How does a binder grip a surface where greasy side chains lie among acidic ones? Covering hydrocarbon is generally favorable, but taking water away from a carboxylate has a cost. That was the problem posed by this largely helical site on a phosphopantetheine binding protein from Pseudonocardiaceae.

The target sequence, possibly one domain of the protein: MTVETMETSVLEIFRNVLRNADIGEEADFFEAGGDSLLAIDAIQQIGELVGKDLDPVVIFMYPTPASCAGAVMDLG

The starting nanobody: QVQLVESGGGLVQAGGSLRLSCAASRRDFIIYRMAWFRQAPGKEREFVAKILIGPGTTTYGDSVKGRFTISRDKGKNTVYLQMDSLKPEDTAVYYCAASAVRRVGGLYERSEYWGQGTQVTVSS

Modelled complex:
């Protein structure tokens, strides 16, 4: 999976979880109305996408779709 | 808990520069964002700059864009605010803030922490 494809997938997960189709790849999950429970939901969906059990800390540390996708790709 | 200690404030003439520091110490928390805010007398607190600790991404308030630079020490929870081309309207108390998270059982709790502030005075 390429970085661009991962970014697009994470963006769509963020949009769905936040119920906000207007956020872009640099939108901060928590500034866009996310909370800790929604972050857990989002990281679980991303984990399913990549076949890995991901720690929700990733979204706190990398809260934009672009940065989150990069972090997930680096983990493996 | 997270404790924040600001330093570097003072008096400077217009056109001058100052560098603020904010050192964070923590137990059981992961700091994921650090920021600077300021408050002038009779005004509401204003966002100045933030840095996302993971990617290092920075964001600035419109009134300071191009003049102020936020940065961090890698491997430490210390951030800096380099303030150049200072104007009298930059006079304010500058506050360091940190966004932190800790795991409590199966949940994640977010908290916001603030320093005590450091005075910056820019004379004309």
């Amino acid at each position: 999976m390429t970085v661009e494809t991962m970014e697009t997938s994470v963006l769509e997960i963020f949009r769905n979880v936040l119920r906000n189709a207007d956020i872009g790849e640099e939108a901060d999950f928590f500034e866009a109305g996310g909370d800790s429970l929604l972050a857990i939901d989002a990281i679980q969906q991303i984990g399913e996408l990549v076949g890995k059990d991901l720690d929700p800390v990733v979204i706190f540390m990398y809260p934009t779709p672009a940065s989150c996708a990069g972090a997930v790709m680096d983990l493996g | 808990q997270v404790q924040l200690v600001e330093s570097g404030g003072g008096l400077v003439q217009a056109g001058g520069s100052l560098r603020l520091s904010c050192a964070a110490s923590r137990r059981d928390f992961i700091i994921y964002r650090m920021a600077w805010f300021r408050q002038a007398p009779g005004k509401e607190r204003e966002f100045v700059a933030k840095i996302l600790i993971g990617p290092g991404t920075t964001t600035y308030g419109d009134s300071v864009k191009g003049r102020f630079t936020i940065s961090r020490d890698k491997g430490k929870n210390t951030v800096y605010l380099q303030m150049d081309s200072l104007k009298p309207e930059d006079t304010a108390v500058y506050y360091c803030a940190a966004s932190a998270v800790r795991r409590v059982g199966g949940l994640y709790e977010r908290s916001e922490y603030w320093g005590q502030g450091t005075q910056v005075t820019v004379s004309s």

Nothing was tested at the bench; all structures and binding effects were computed. Numbering runs sequentially along each chain, not by an antibody scheme. Each step mutated the parent sequence, meaning the best design up to that point.

## Step 1: I53N+G54S

With I53N+G54S, predicted binding was sharply reduced. In the binder's CDR2, Ile53 had rested on target Met61, while Gly54 grazed target Met61 and Tyr62. The variant had no reliable pose. Losing hydrophobic cover or glycine's flexibility could have been responsible.

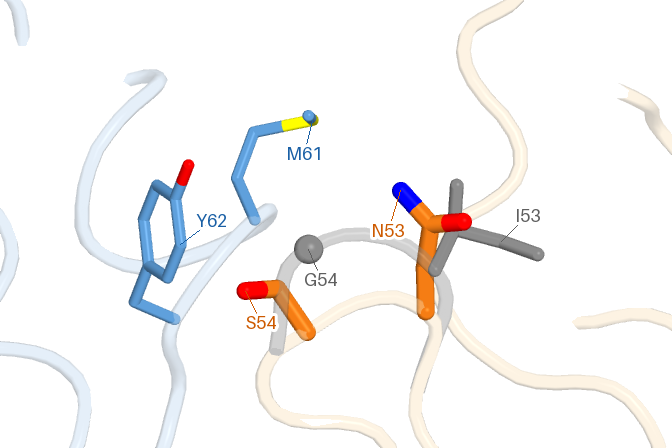
I53N+G54S beside target Met61 and Tyr62, with old side chains gray, new ones orange and target residues blue. Here and below, any dashes link polar atoms that lie close in one sampled model; a bond that most other predictions lack is treated as absent in the text.

## Step 2: L52I+Y108W

L52I+Y108W reduced predicted binding. Binder Leu52 had lain against target Pro63. Tyr108, in CDR3, had covered target Ile40, Pro56, Val57 and Phe60, with a hydrogen bond to Asp55 and a backbone hydrogen bond to Ser36. The new complex was uncertain, and neither mutation could be singled out.

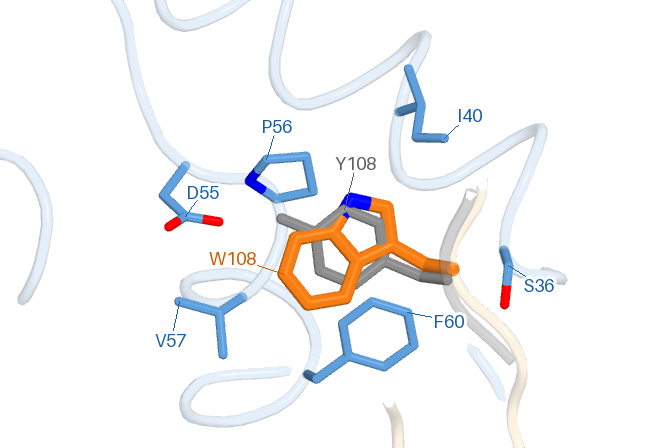
Y108W among target Ser36, Ile40, Asp55, Pro56, Val57 and Phe60.

## Step 3: G54M+R110N

Predicted binding was reduced by G54M+R110N. Arg110, in CDR3, had leaned on target Phe30 and Phe60, and the variant could not be placed confidently. Asparagine may have been too short for those rings, or methionine too bulky for glycine's place.

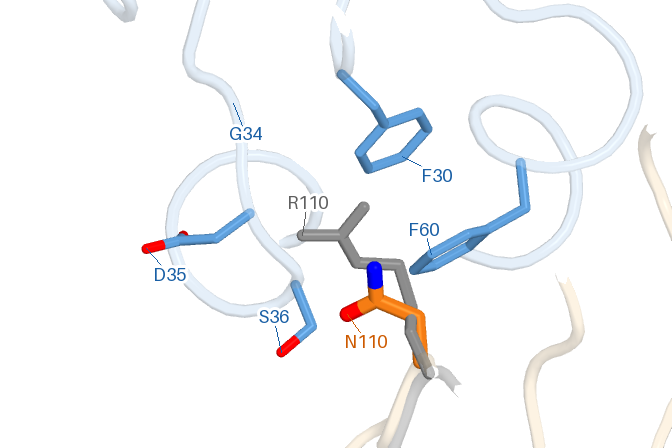
R110N near target Phe30, Ser36 and Phe60.

## Step 4: R33Y

R33Y, in CDR1, reduced predicted binding. It removed a salt bridge to target Glu31 and left no dependable pose. The aromatic ring may have fitted poorly there.

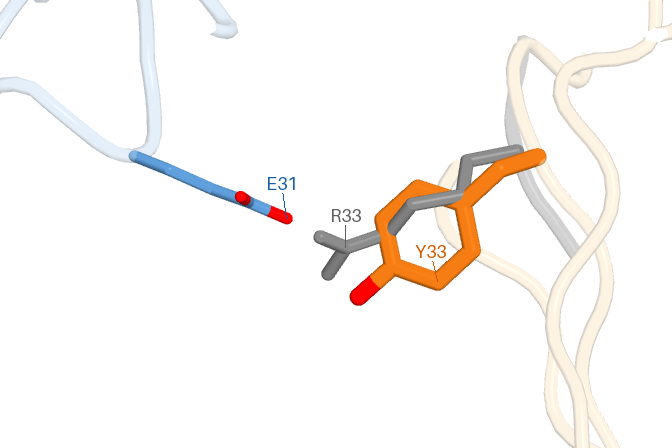
R33Y beside target Glu31.

## Step 5: L52Y+R110M

L52Y+R110M improved predicted binding and gave a new parent sequence. Binder Tyr52 still met target Pro63, but also lay against Asp28 and hydrogen-bonded to it. Binder Met110 kept target Phe30 and Phe60 and added Ser36. A hydroxyl suits a carboxylate and methionine suits aromatic rings, so either mutation could have helped.

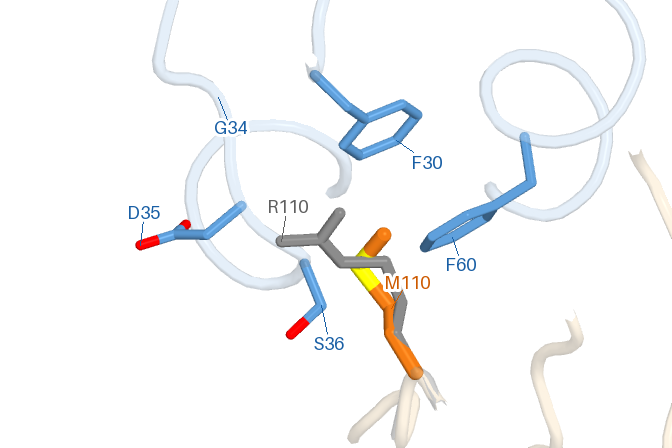
R110M near target Phe30, Ser36 and Phe60.

## Step 6: Y52M+Y108E

Y52M+Y108E brought a large reduction in predicted binding. No trustworthy pose emerged. Methionine lacked the hydroxyl that had reached target Asp28, and glutamate would presumably have put a negative charge on a hydrophobic patch beside target Asp55.

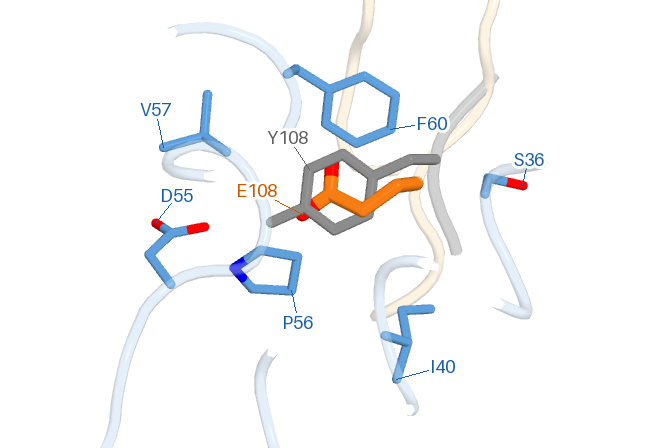
Y108E among target Ile40, Asp55, Pro56 and Phe60.

## Step 7: F29Y+Y52F+M110P

After F29Y+Y52F+M110P, predicted binding was reduced. Binder position 29 made no lasting contact either way. Binder Phe52 kept target Pro63 but lost Asp28, and binder Pro110 only brushed target Ser36 and Phe60. The salt bridges that binder Arg33 had by then made with target Asp28 and Glu31 also disappeared, leaving several possible causes.

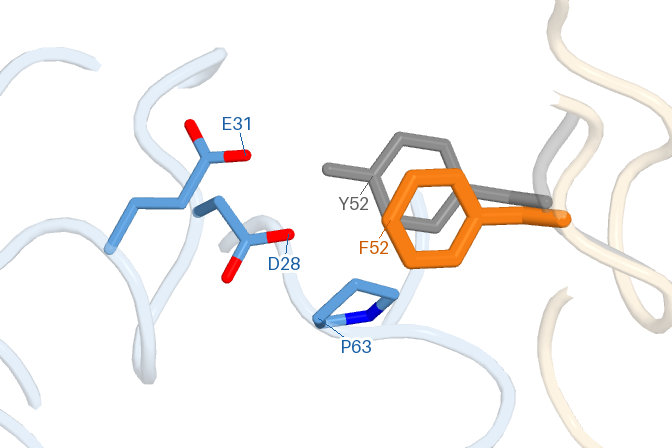
Y52F near target Asp28, Glu31 and Pro63.

## Step 8: G106S+E112T

G106S+E112T left predicted binding essentially unchanged and was not kept. In CDR3, position 106 skimmed target Ile40 before and after, while position 112 had no stable partner. Both seemed peripheral.

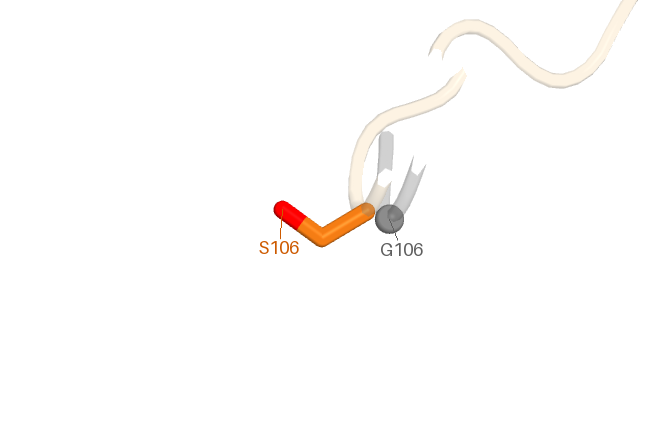
G106S, with no target residue near enough to draw.

## Step 9: I53V

Predicted binding was about the same with I53V. Valine, also branched and hydrophobic, still rested on target Met61, so the missing carbon apparently mattered little. The parent sequence retained Ile53.

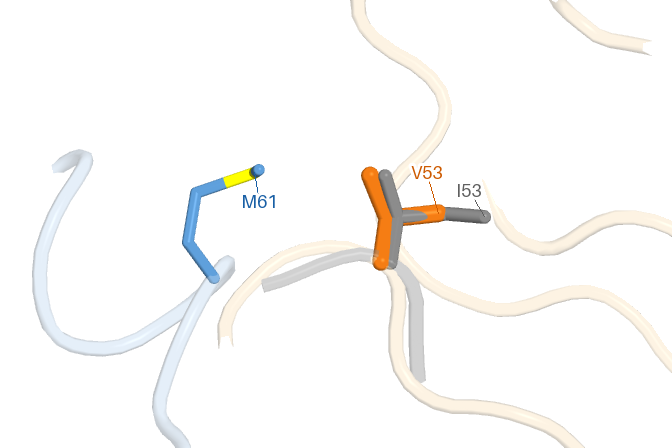
I53V beside target Met61.

## Step 10: Y108V

Y108V alone greatly reduced predicted binding. The pose became uncertain. Valine could not supply tyrosine's hydrogen bond to target Asp55 and was probably too small to span Ile40, Pro56 and Phe60.

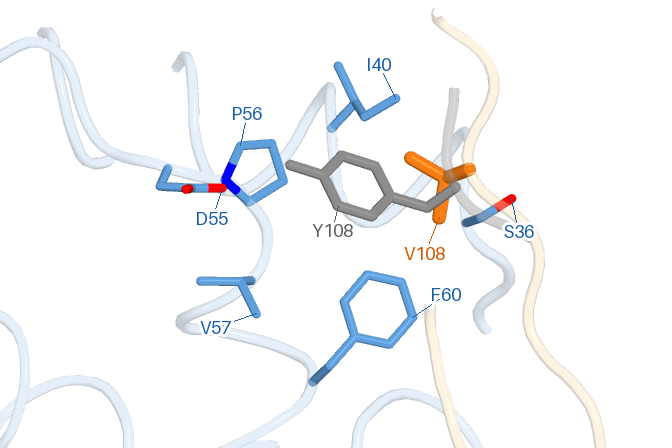
Y108V laid onto the parent's pose, near target Ile40, Asp55, Pro56 and Phe60.

## Step 11: R33D

With R33D, predicted binding was strongly reduced. Arginine had paired with target Asp28 and Glu31, and aspartate would face them with like charge. Repulsion was a plausible cause, though no reliable pose confirmed it.

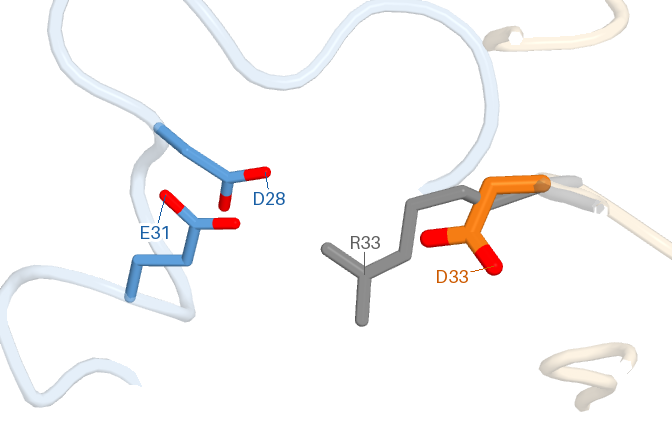
R33D laid onto the parent's pose, near target Asp28 and Glu31.

## Step 12: I31L+R33P+V101T

I31L+R33P+V101T reduced predicted binding severely. Binder Ile31 had grazed target Met61, binder Arg33 had paired with the acids, and binder Val101 had sat against target Phe60. The variant found no convincing placement. Proline might have distorted CDR1, or threonine might have been too polar for the ring.

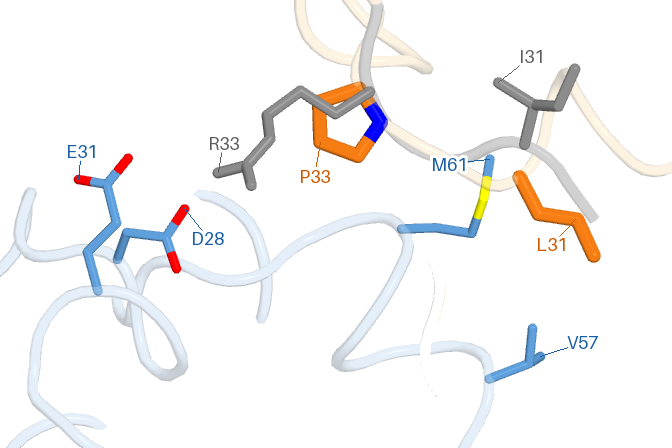
I31L+R33P laid onto the parent's pose, near target Asp28, Glu31, Val57 and Met61.

## Step 13: R33V

R33V improved predicted binding and entered the parent sequence. The salt bridges to target Asp28 and Glu31 vanished and valine made no steady contact, so contacts did not explain the gain. Perhaps a compact, neutral residue supported the loop without tyrosine's bulk, aspartate's charge or proline's backbone constraint.

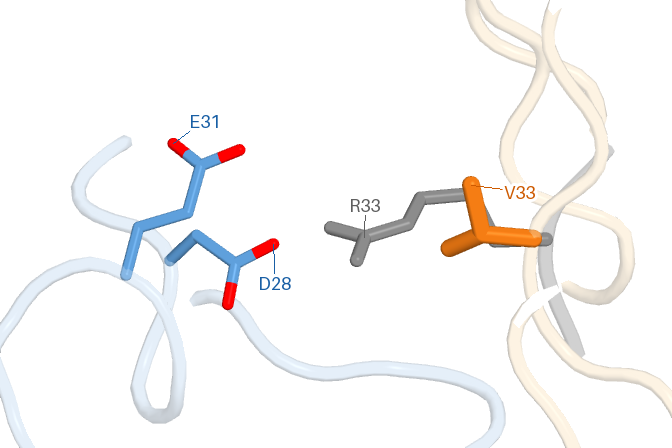
R33V near target Asp28 and Glu31.

## Step 14: I31L+Y32T+Y108W

With I31L+Y32T+Y108W, predicted binding was improved, and all three were carried forward. In CDR1, Leu31 still only grazed target Met61, while Thr32 kept target Phe60 but gave up Met61. Binder Trp108 lost the hydrogen bond to target Asp55, kept Ser36, Ile40, Pro56 and Phe60, and added Val57. Binder Met110 lost a contact with target Asp35.

Broader hydrophobic cover may have helped. Yet Y108W had accompanied a reduction in step 2, so the surrounding sequence seemed to matter, and tryptophan could not take sole credit.

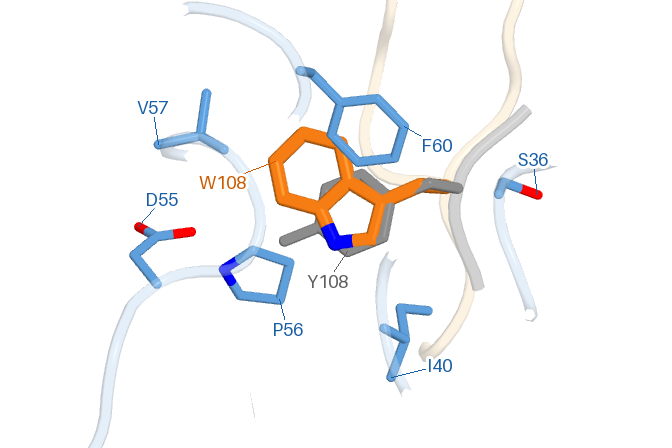
Y108W among target Ser36, Ile40, Asp55, Pro56, Val57 and Phe60.

## Step 15: T32Y+I53F

Predicted binding was greatly reduced by T32Y+I53F. The replaced residues had touched target Phe60 and Met61, respectively, and the new arrangement was unresolved. Since earlier parents had tolerated Tyr32, crowding by binder Phe53 seemed the likelier cause.

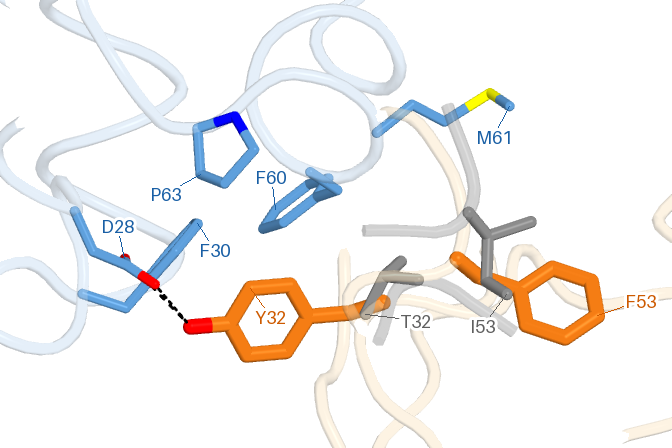
T32Y+I53F near target Phe30, Phe60, Met61 and Pro63.

## Step 16: W108Y+M110P

W108Y+M110P sharply reduced predicted binding. Binder Tyr108 regained the hydrogen bond to target Asp55 but lost Ile40. Binder Pro110 lost target Phe30 and scarcely reached Ser36 and Phe60. As in step 7, proline seemed a poor substitute for methionine, though it was never tested alone.

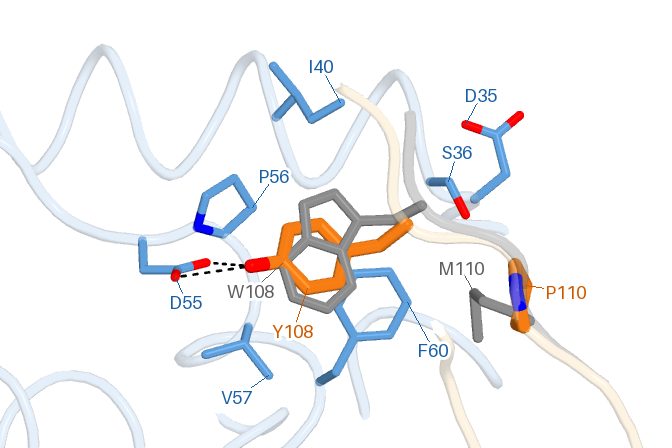
W108Y+M110P near target Ser36, Ile40, Asp55 and Phe60.

## What the predictions favored

The best design came from step 14 and carried I31L+Y32T+R33V+L52Y+Y108W+R110M. Its predicted binding was greatly improved over the start, and its interface was modelled with confidence.

Its sequence: QVQLVESGGGLVQAGGSLRLSCAASRRDFILTVMAWFRQAPGKEREFVAKIYIGPGTTTYGDSVKGRFTISRDKGKNTVYLQMDSLKPEDTAVYYCAASAVRRVGGLWEMSEYWGQGTQVTVSS

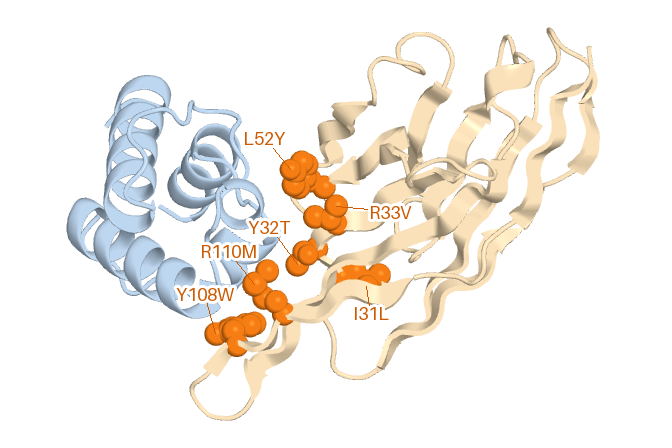
The final complex, with the target pale blue, the binder pale orange and side chains that differ from the start as orange spheres.

The predictions favored hydrophobic cover around target Phe60, supplied by a large aromatic at binder position 108, a long, flexible methionine at 110, and the smaller Val101 and Thr32. Nearby, isoleucine or valine at binder position 53 suited target Met61, and binder Pro55 rested on target Tyr62 and Ser67.

Polar partners met the acids: binder Tyr52 hydrogen-bonded to target Asp28, while binder Lys50 and Arg103 formed salt bridges with target Glu31 and Asp55, respectively. Not every salt bridge was worth keeping, however, since valine was preferred to arginine at binder position 33.

The clearest things to avoid in the binder were valine at 108 and aspartate or tyrosine at 33. Glutamate at 108, proline at 33 or 110, asparagine or phenylalanine at 53, and replacements for Gly54 also appeared in disfavored designs, but only alongside other mutations.